Side-chain edits in a minibinder against a GTA-gp10 family protein

The target is a GTA-gp10 family protein from Rhizobiaceae, or possibly one domain of it.

Target sequence: MSNSVRGIVTREINGERYEFRLAANEWCELEAEFGQTTGEILQQFSAEGEAGKFNMSRVRSLFRAALLRGQPSVTSQEAGDLISEIGIPAAGALIVDVVKASMPQQEDGGAGKPKAAGTKAPRR

Starting binder sequence: SEKKLFEEFKKKLIENAGSIKKLNEITDEYEEKFKKIVSDEELLKIKLLGVYSQAYELMLKNQ

Folding the sequences together gives this model.
């Protein structure tokens, strides 16, 4: 049973089950790889996909990054092979699903109520 | 029509700029509506517009 509401998206490809997730560590690696912030990466991915002109290197990197938490040994070549199995449009849609699941800006449970953290004055 | 529904979607994204949570909810709502009437490849374009709007908000909020 998959639990995509917790930031994990599960898909079966060729009879094998894969878990996809993009959390902070994965975004940090992607930012370093692309030299862009997360927002910039997502805007470029979205614009390229809408134009029908996905950048294959970018799609493969996003796809692999999403696979790493559940499949820590996955290589770029293996990620590319999976993309070939399902097709680029399906890979793009899956990346979107994972991104949406990973964007929590979370007010779900309402548990926290925005508390005034008043907090930890950061400082030096 | 698809065209009308798409214009409604865009309008709602614009009206709710500033809230990633609301943008996500709107995208989910309209994905379900479009899913019934467009191909999977066209649905991908709907999904991408939703993500683009959320990414734009992240950039404006400096994250």
């Amino acid at each position: 049973m998959s639990n995509s509401v917790r930031g994990i998206v599960t898909r079966e490809i060729n009879g094998e089950r894969y878990e996809f997730r993009l959390a902070a560590n994965e975004w940090c690696e992607l930012e370093a790889e692309f030299g862009q912030t997360t927002g910039e990466i997502l805007q470029q991915f979205s614009a390229e996909g809408e134009a029908g002109k996905f950048n294959m290197s970018r799609v493969r990197s996003l796809f692999r990054a999403a696979l790493l938490r559940g499949q820590p040994s996955v290589t770029s070549q293996e990620a590319g092979d999976l993309i070939s199995e399902i097709g680029i449009p399906a890979a793009g849609a899956l990346i979107v699903d994972v991104v949406k699941a990973s964007m929590p800006q979370q007010e779900d449970g309402g548990a926290g109520k925005p508390k005034a953290a008043g907090t930890k004055a950061p400082r030096r | 029509s698809e065209k009308k529904l798409f214009e409604e979607f865009k309008k709602k994204l614009i009206e709710n700029a500033g809230s990633i949570k609301k943008l996500n909810e709107i995208t989910d709502e309209y994905e379900e509506k479009f899913k019934k009437i467009v191909s999977d490849e066209e649905l991908l374009k709907i999904k991408l517009l939703g993500v683009y709007s959320q990414a734009y908000e992240l950039m404006l909020k400096n994250q």

Every structure and every effect on binding described here comes from prediction, and none has been measured.

The first mutant, K47R + M59I, alters the binder's third helix. The starting design cannot be placed reliably on the target, so neither old residue has known contacts. The pair is expected to hurt binding. The mutant's placement is just as uncertain, which leaves the result unexplained.

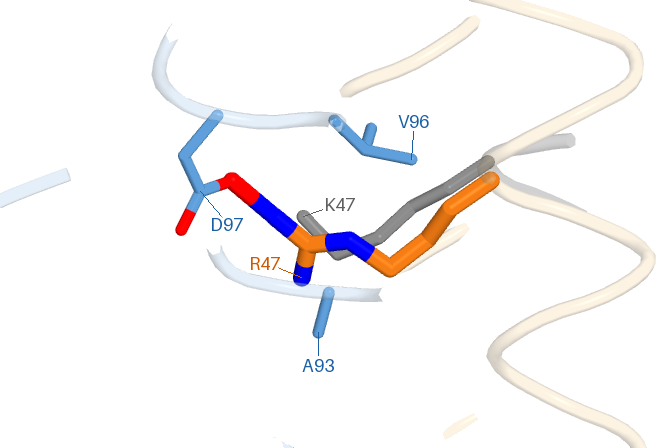
K47R near target A93, V96 and D97, with the old side chain in gray, the new one in orange and target residues in blue. The close-ups each come from a single predicted structure, whose polar contacts are dashed; the text goes by what most predictions agree on, which may be fewer bonds.

L48A + V51M shrinks one hydrophobic side chain of the same helix and lengthens another, both without established partners. These edits are expected to hurt, and no dependable binding position emerges.

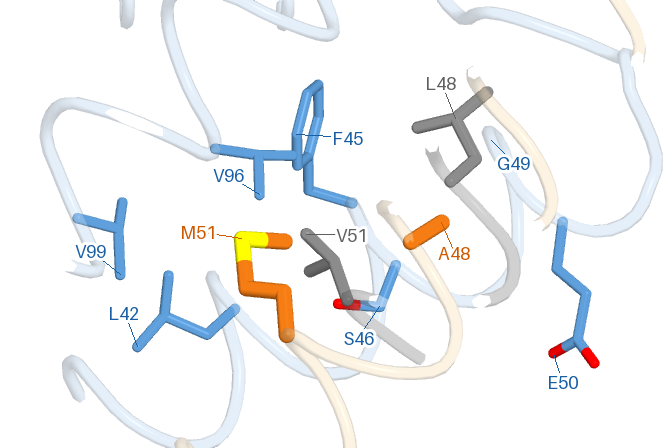
L48A + V51M near target L42, F45, S46 and V96.

In E31D + M59D, an acid in the second helix is shortened and a methionine in the third becomes acidic. Their original contacts are unknown. The expected effect is to hurt binding, with no trustworthy interface to show why.

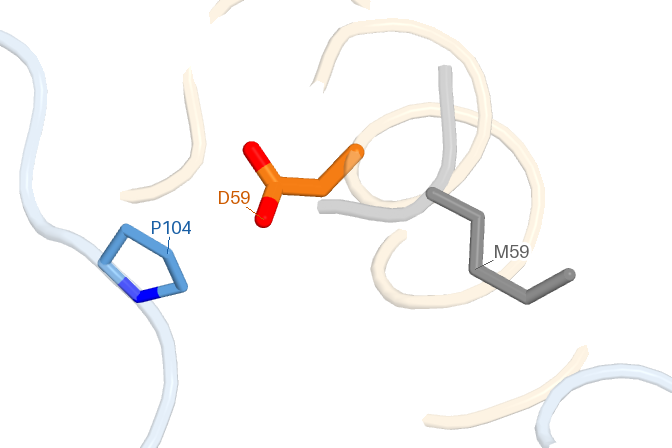
M59D near target P104, with the old binder superposed on the new pose.

Y52T + M59N puts smaller polar residues at two third-helix positions, again with no known partners. This mutant is also expected to hurt, and its place on the target remains unsettled.

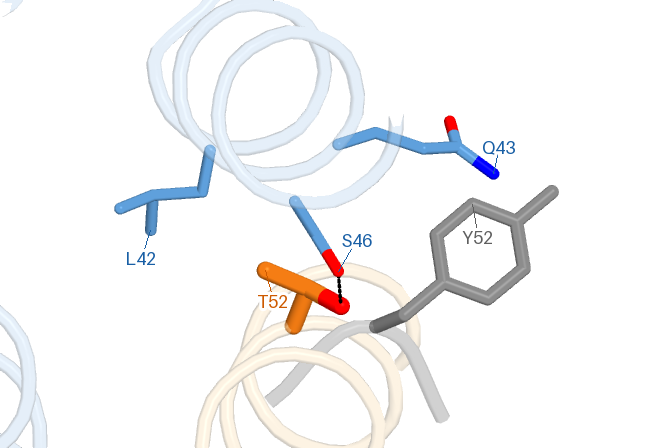
Y52T near target L42, Q43 and S46.

N24V + A55N removes an amide from the second helix and adds one to the third, at sites whose contacts are undefined. The exchange is expected to hurt. The model is still too uncertain to suggest a cause, and the starting sequence remains the best design so far.

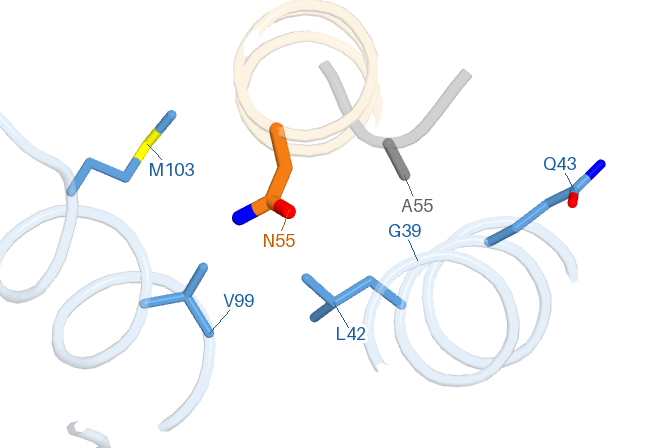
A55N near target G39, L42, Q43 and M103.

I20M + K21R changes neighbouring residues of the second helix, neither with an assigned partner. The pair is expected to help and is carried forward. The binder now adopts a credible position, with M20 against target M103, while R21 lies along target Q105 and E107 and forms a backbone hydrogen bond with the latter. Flexible methionine and long arginine may suit this stretch beyond the end of a target helix, although their contributions cannot be separated.

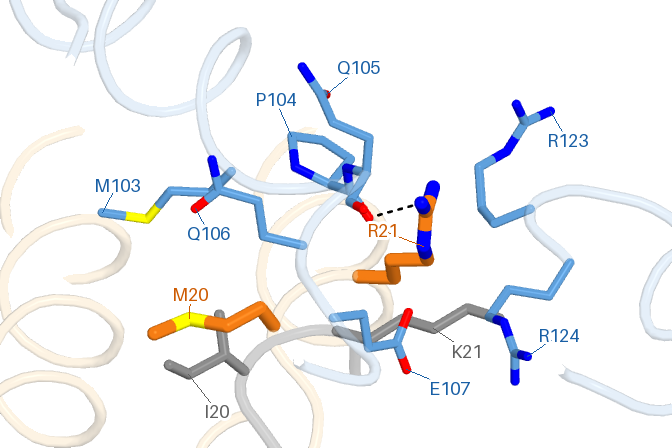
I20M + K21R near target M103, P104, Q105 and E107.

The next mutant is E25F + L48I. Binder E25 has no lasting contact, whereas L48 nestles among target F45, S46, G49 and F54. The edits are expected to hurt badly, and the binder loses its defined position. Isoleucine branches closer to the backbone than leucine and may fit this patch poorly, but an exposed phenylalanine could also be responsible.

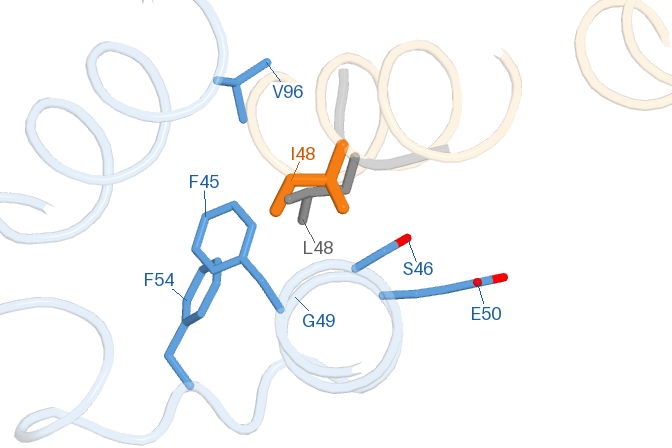
L48I near target F45, S46, G49 and F54.

K47R + Q54L returns to the third helix. Binder K47 touches target A93 and V96 and forms a salt bridge with D97, while Q54 only grazes target V99, K100 and M103. This combination is expected to help, and both edits are kept. R47 retains the V96 contact and the salt bridge, and L54 settles against M103, plausibly a better nonpolar match than glutamine. The binder shifts, so that its N24 gains hydrogen bonding to target K100 and its E31 loses a salt bridge there. K47R also appeared in the first mutant, so its value may depend on the accompanying edits.

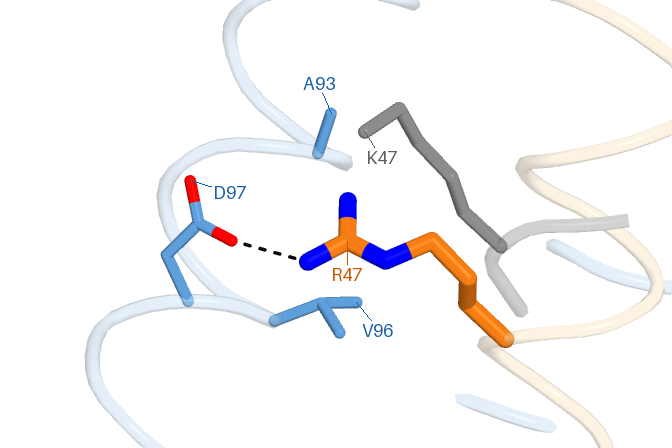
K47R near target A93, V96 and D97.

Y52W + A55N enlarges two residues facing one target helix. Binder Y52 hydrogen-bonds to target Q43 and touches S46, A47 and P122, and A55 rests against target L42 and Q43. Together they are expected to hurt considerably. W52 still bonds to Q43, and N55 bonds to the backbone of target G39, but the binder moves and its N24 loses its hydrogen bonds to target K100. The added bulk may displace the helices at a cost that new polar contacts do not repay.

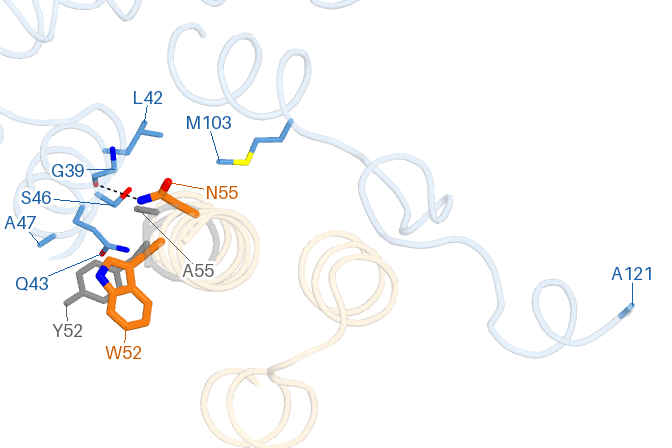
Y52W + A55N near target G39, L42, Q43 and S46.

In K10F + V51A, the first-helix lysine has no regular partner, while the valine sits between target S46 and V96. The mutant is expected to hurt severely and can no longer be placed with confidence. Alanine may leave a gap between the two target helices, though the effect of F10 is not isolated.

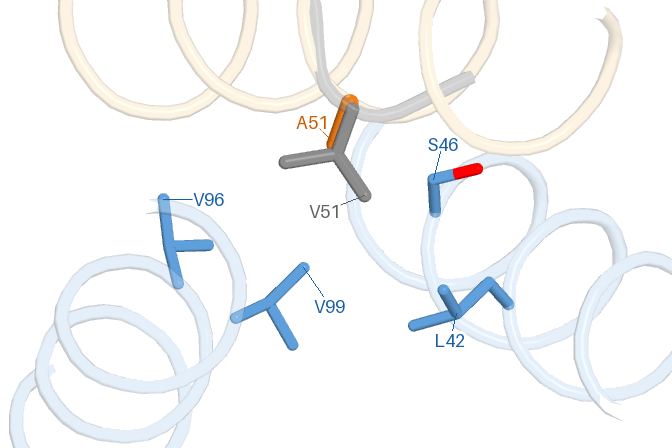
V51A near target L42, S46, V96 and V99, with the mutant superposed on the earlier pose.

T27M + L60Q replaces a threonine lying against target K100 and a leucine that makes no sustained contact. The pair is expected to help and joins the best design so far. M27 stays against K100, and Q60 remains free. As the binder shifts, its E31 regains the K100 salt bridge, although N24 loses some hydrogen bonding and R47 approaches that same positive charge. Methionine may cover the lysine's hydrocarbon stem better, and glutamine may be more comfortable in solvent.

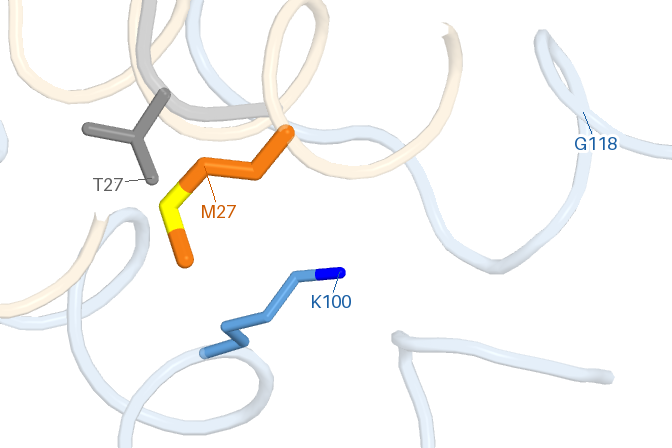
T27M near target K100 and G118.

K45A + L54E alters a lysine resting on target E50 and the leucine beside target M103. It is expected to hurt a great deal, and a reliable binding position disappears. Removing a positive side chain near E50 could be costly, as could pressing a carboxylate against methionine.

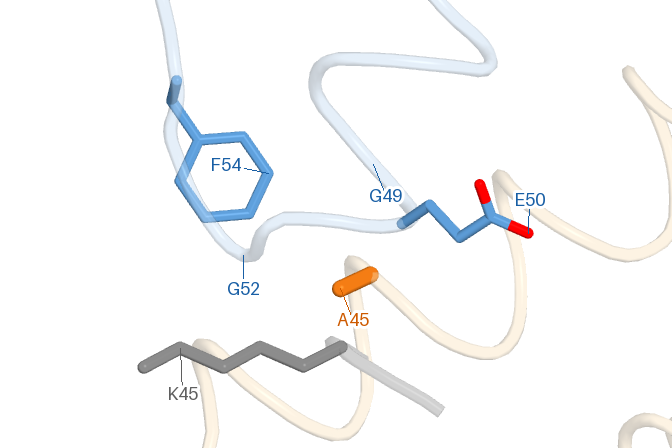
K45A near target G49, E50, G52 and F54.

A17S + A55G changes a loop alanine with no stable target contact and the alanine against target L42 and Q43. The expected effect is roughly neutral, and neither edit is kept. S17 stays clear of the target, G55 only brushes target G39, L42 and Q43, and binder V51 gains contact with L42. Position 55 may need smallness more than it needs a methyl group.

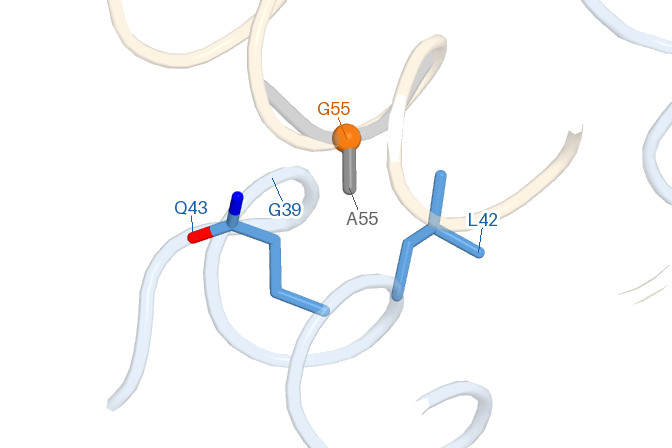
A55G near target G39, L42 and Q43, with the old binder superposed on the new pose.

In N24L + Y56D, the asparagine touches target K100 and hydrogen-bonds to its backbone, while the tyrosine has no persistent partner. These edits are expected to help, and both are retained. L24 spreads across target K100, M103 and Q105, and D56 forms a hydrogen bond with target Q43. Broader packing may outweigh the lost backbone bond, but the new bond from D56 could equally account for the gain.

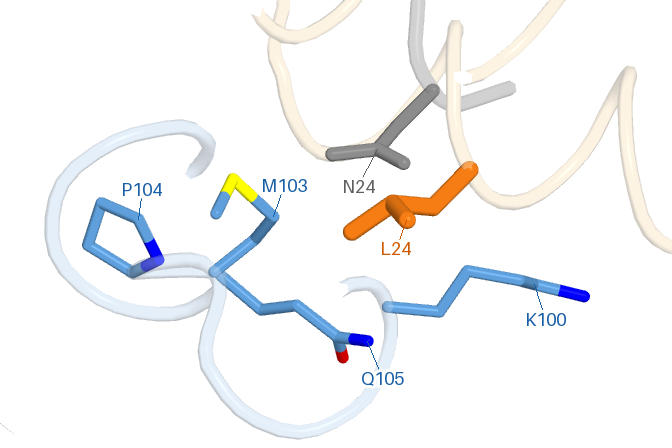
N24L near target K100, M103, P104 and Q105.

M20K + L24T replaces the methionine against target M103 and P104 and the leucine spanning target K100, M103 and Q105. It is expected to hurt markedly. The binder shifts, K20 keeps only the M103 contact, and T24 scarcely reaches K100. A charged residue and a short polar one probably cover this largely nonpolar surface poorly.

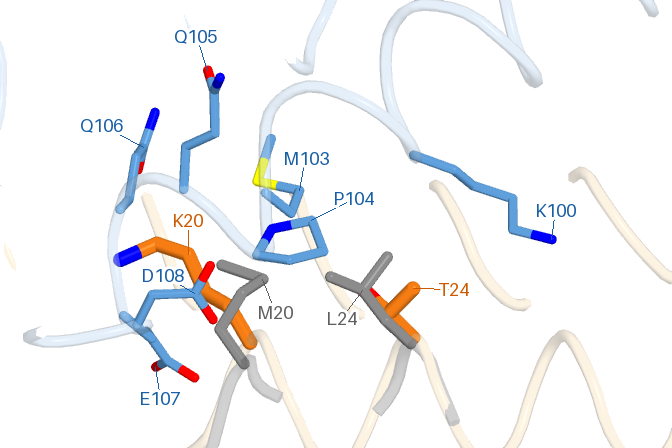
M20K + L24T near target K100, M103, P104 and Q105.

R21K + L24N restores two starting residues. Binder R21 now lies against target D108, and L24 still spans target K100, M103 and Q105. The reversion is expected to hurt greatly, and the binder's placement becomes uncertain again. Earlier designs held a defined position with N24, so the loss of arginine may matter, alone or together with the reduced packing at position 24.

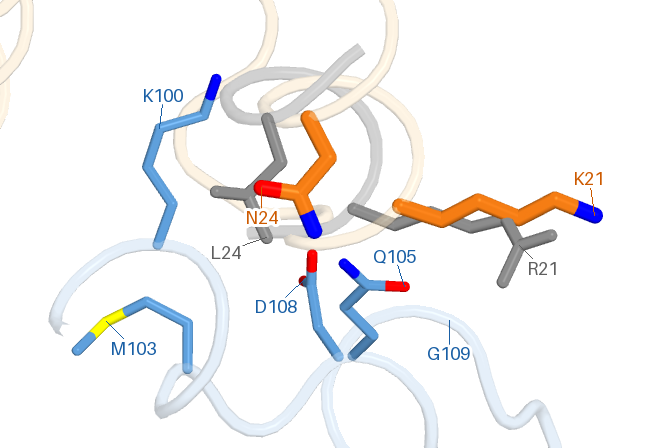
R21K + L24N near target K100, M103, Q105 and D108, with the mutant superposed on the earlier pose.

The best design overall carries I20M + K21R + N24L + T27M + K47R + Q54L + Y56D + L60Q. It is predicted to bind far better than the starting design, and its interface is modelled with confidence.

Final binder sequence: SEKKLFEEFKKKLIENAGSMRKLLEIMDEYEEKFKKIVSDEELLKIRLLGVYSLADELMQKNQ

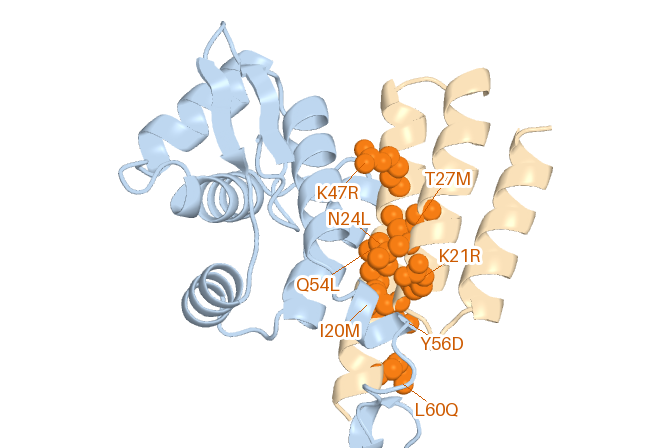
The final complex, with the target in pale blue, the binder in pale orange and side chains that differ from the start as orange spheres.

Because the edits came in pairs, the preference at any one position remains an inference. The predictions favor a hydrophobic cluster around target M103, supplied by binder M20, L24, L54 and L58, with M27 along target K100. They also favor leucine at binder position 48 against target F45 and F54, with L44 nearby and V51 between target S46 and V96. Where the binder approaches target G39, L42 and Q43, they favor alanine or glycine at position 55 and tyrosine at 52.

Around this core, the favored design places complementary polar groups: binder D28 and E31 at target K100, R47 at target D97, K45 beside target E50, R21 near target D108, and D56 at target Q43. The predictions argue against charged or short polar residues in the M103 cluster, reshaping L48 or V51, extra bulk at positions 52 and 55, and new aromatic residues at sites that do not touch the target.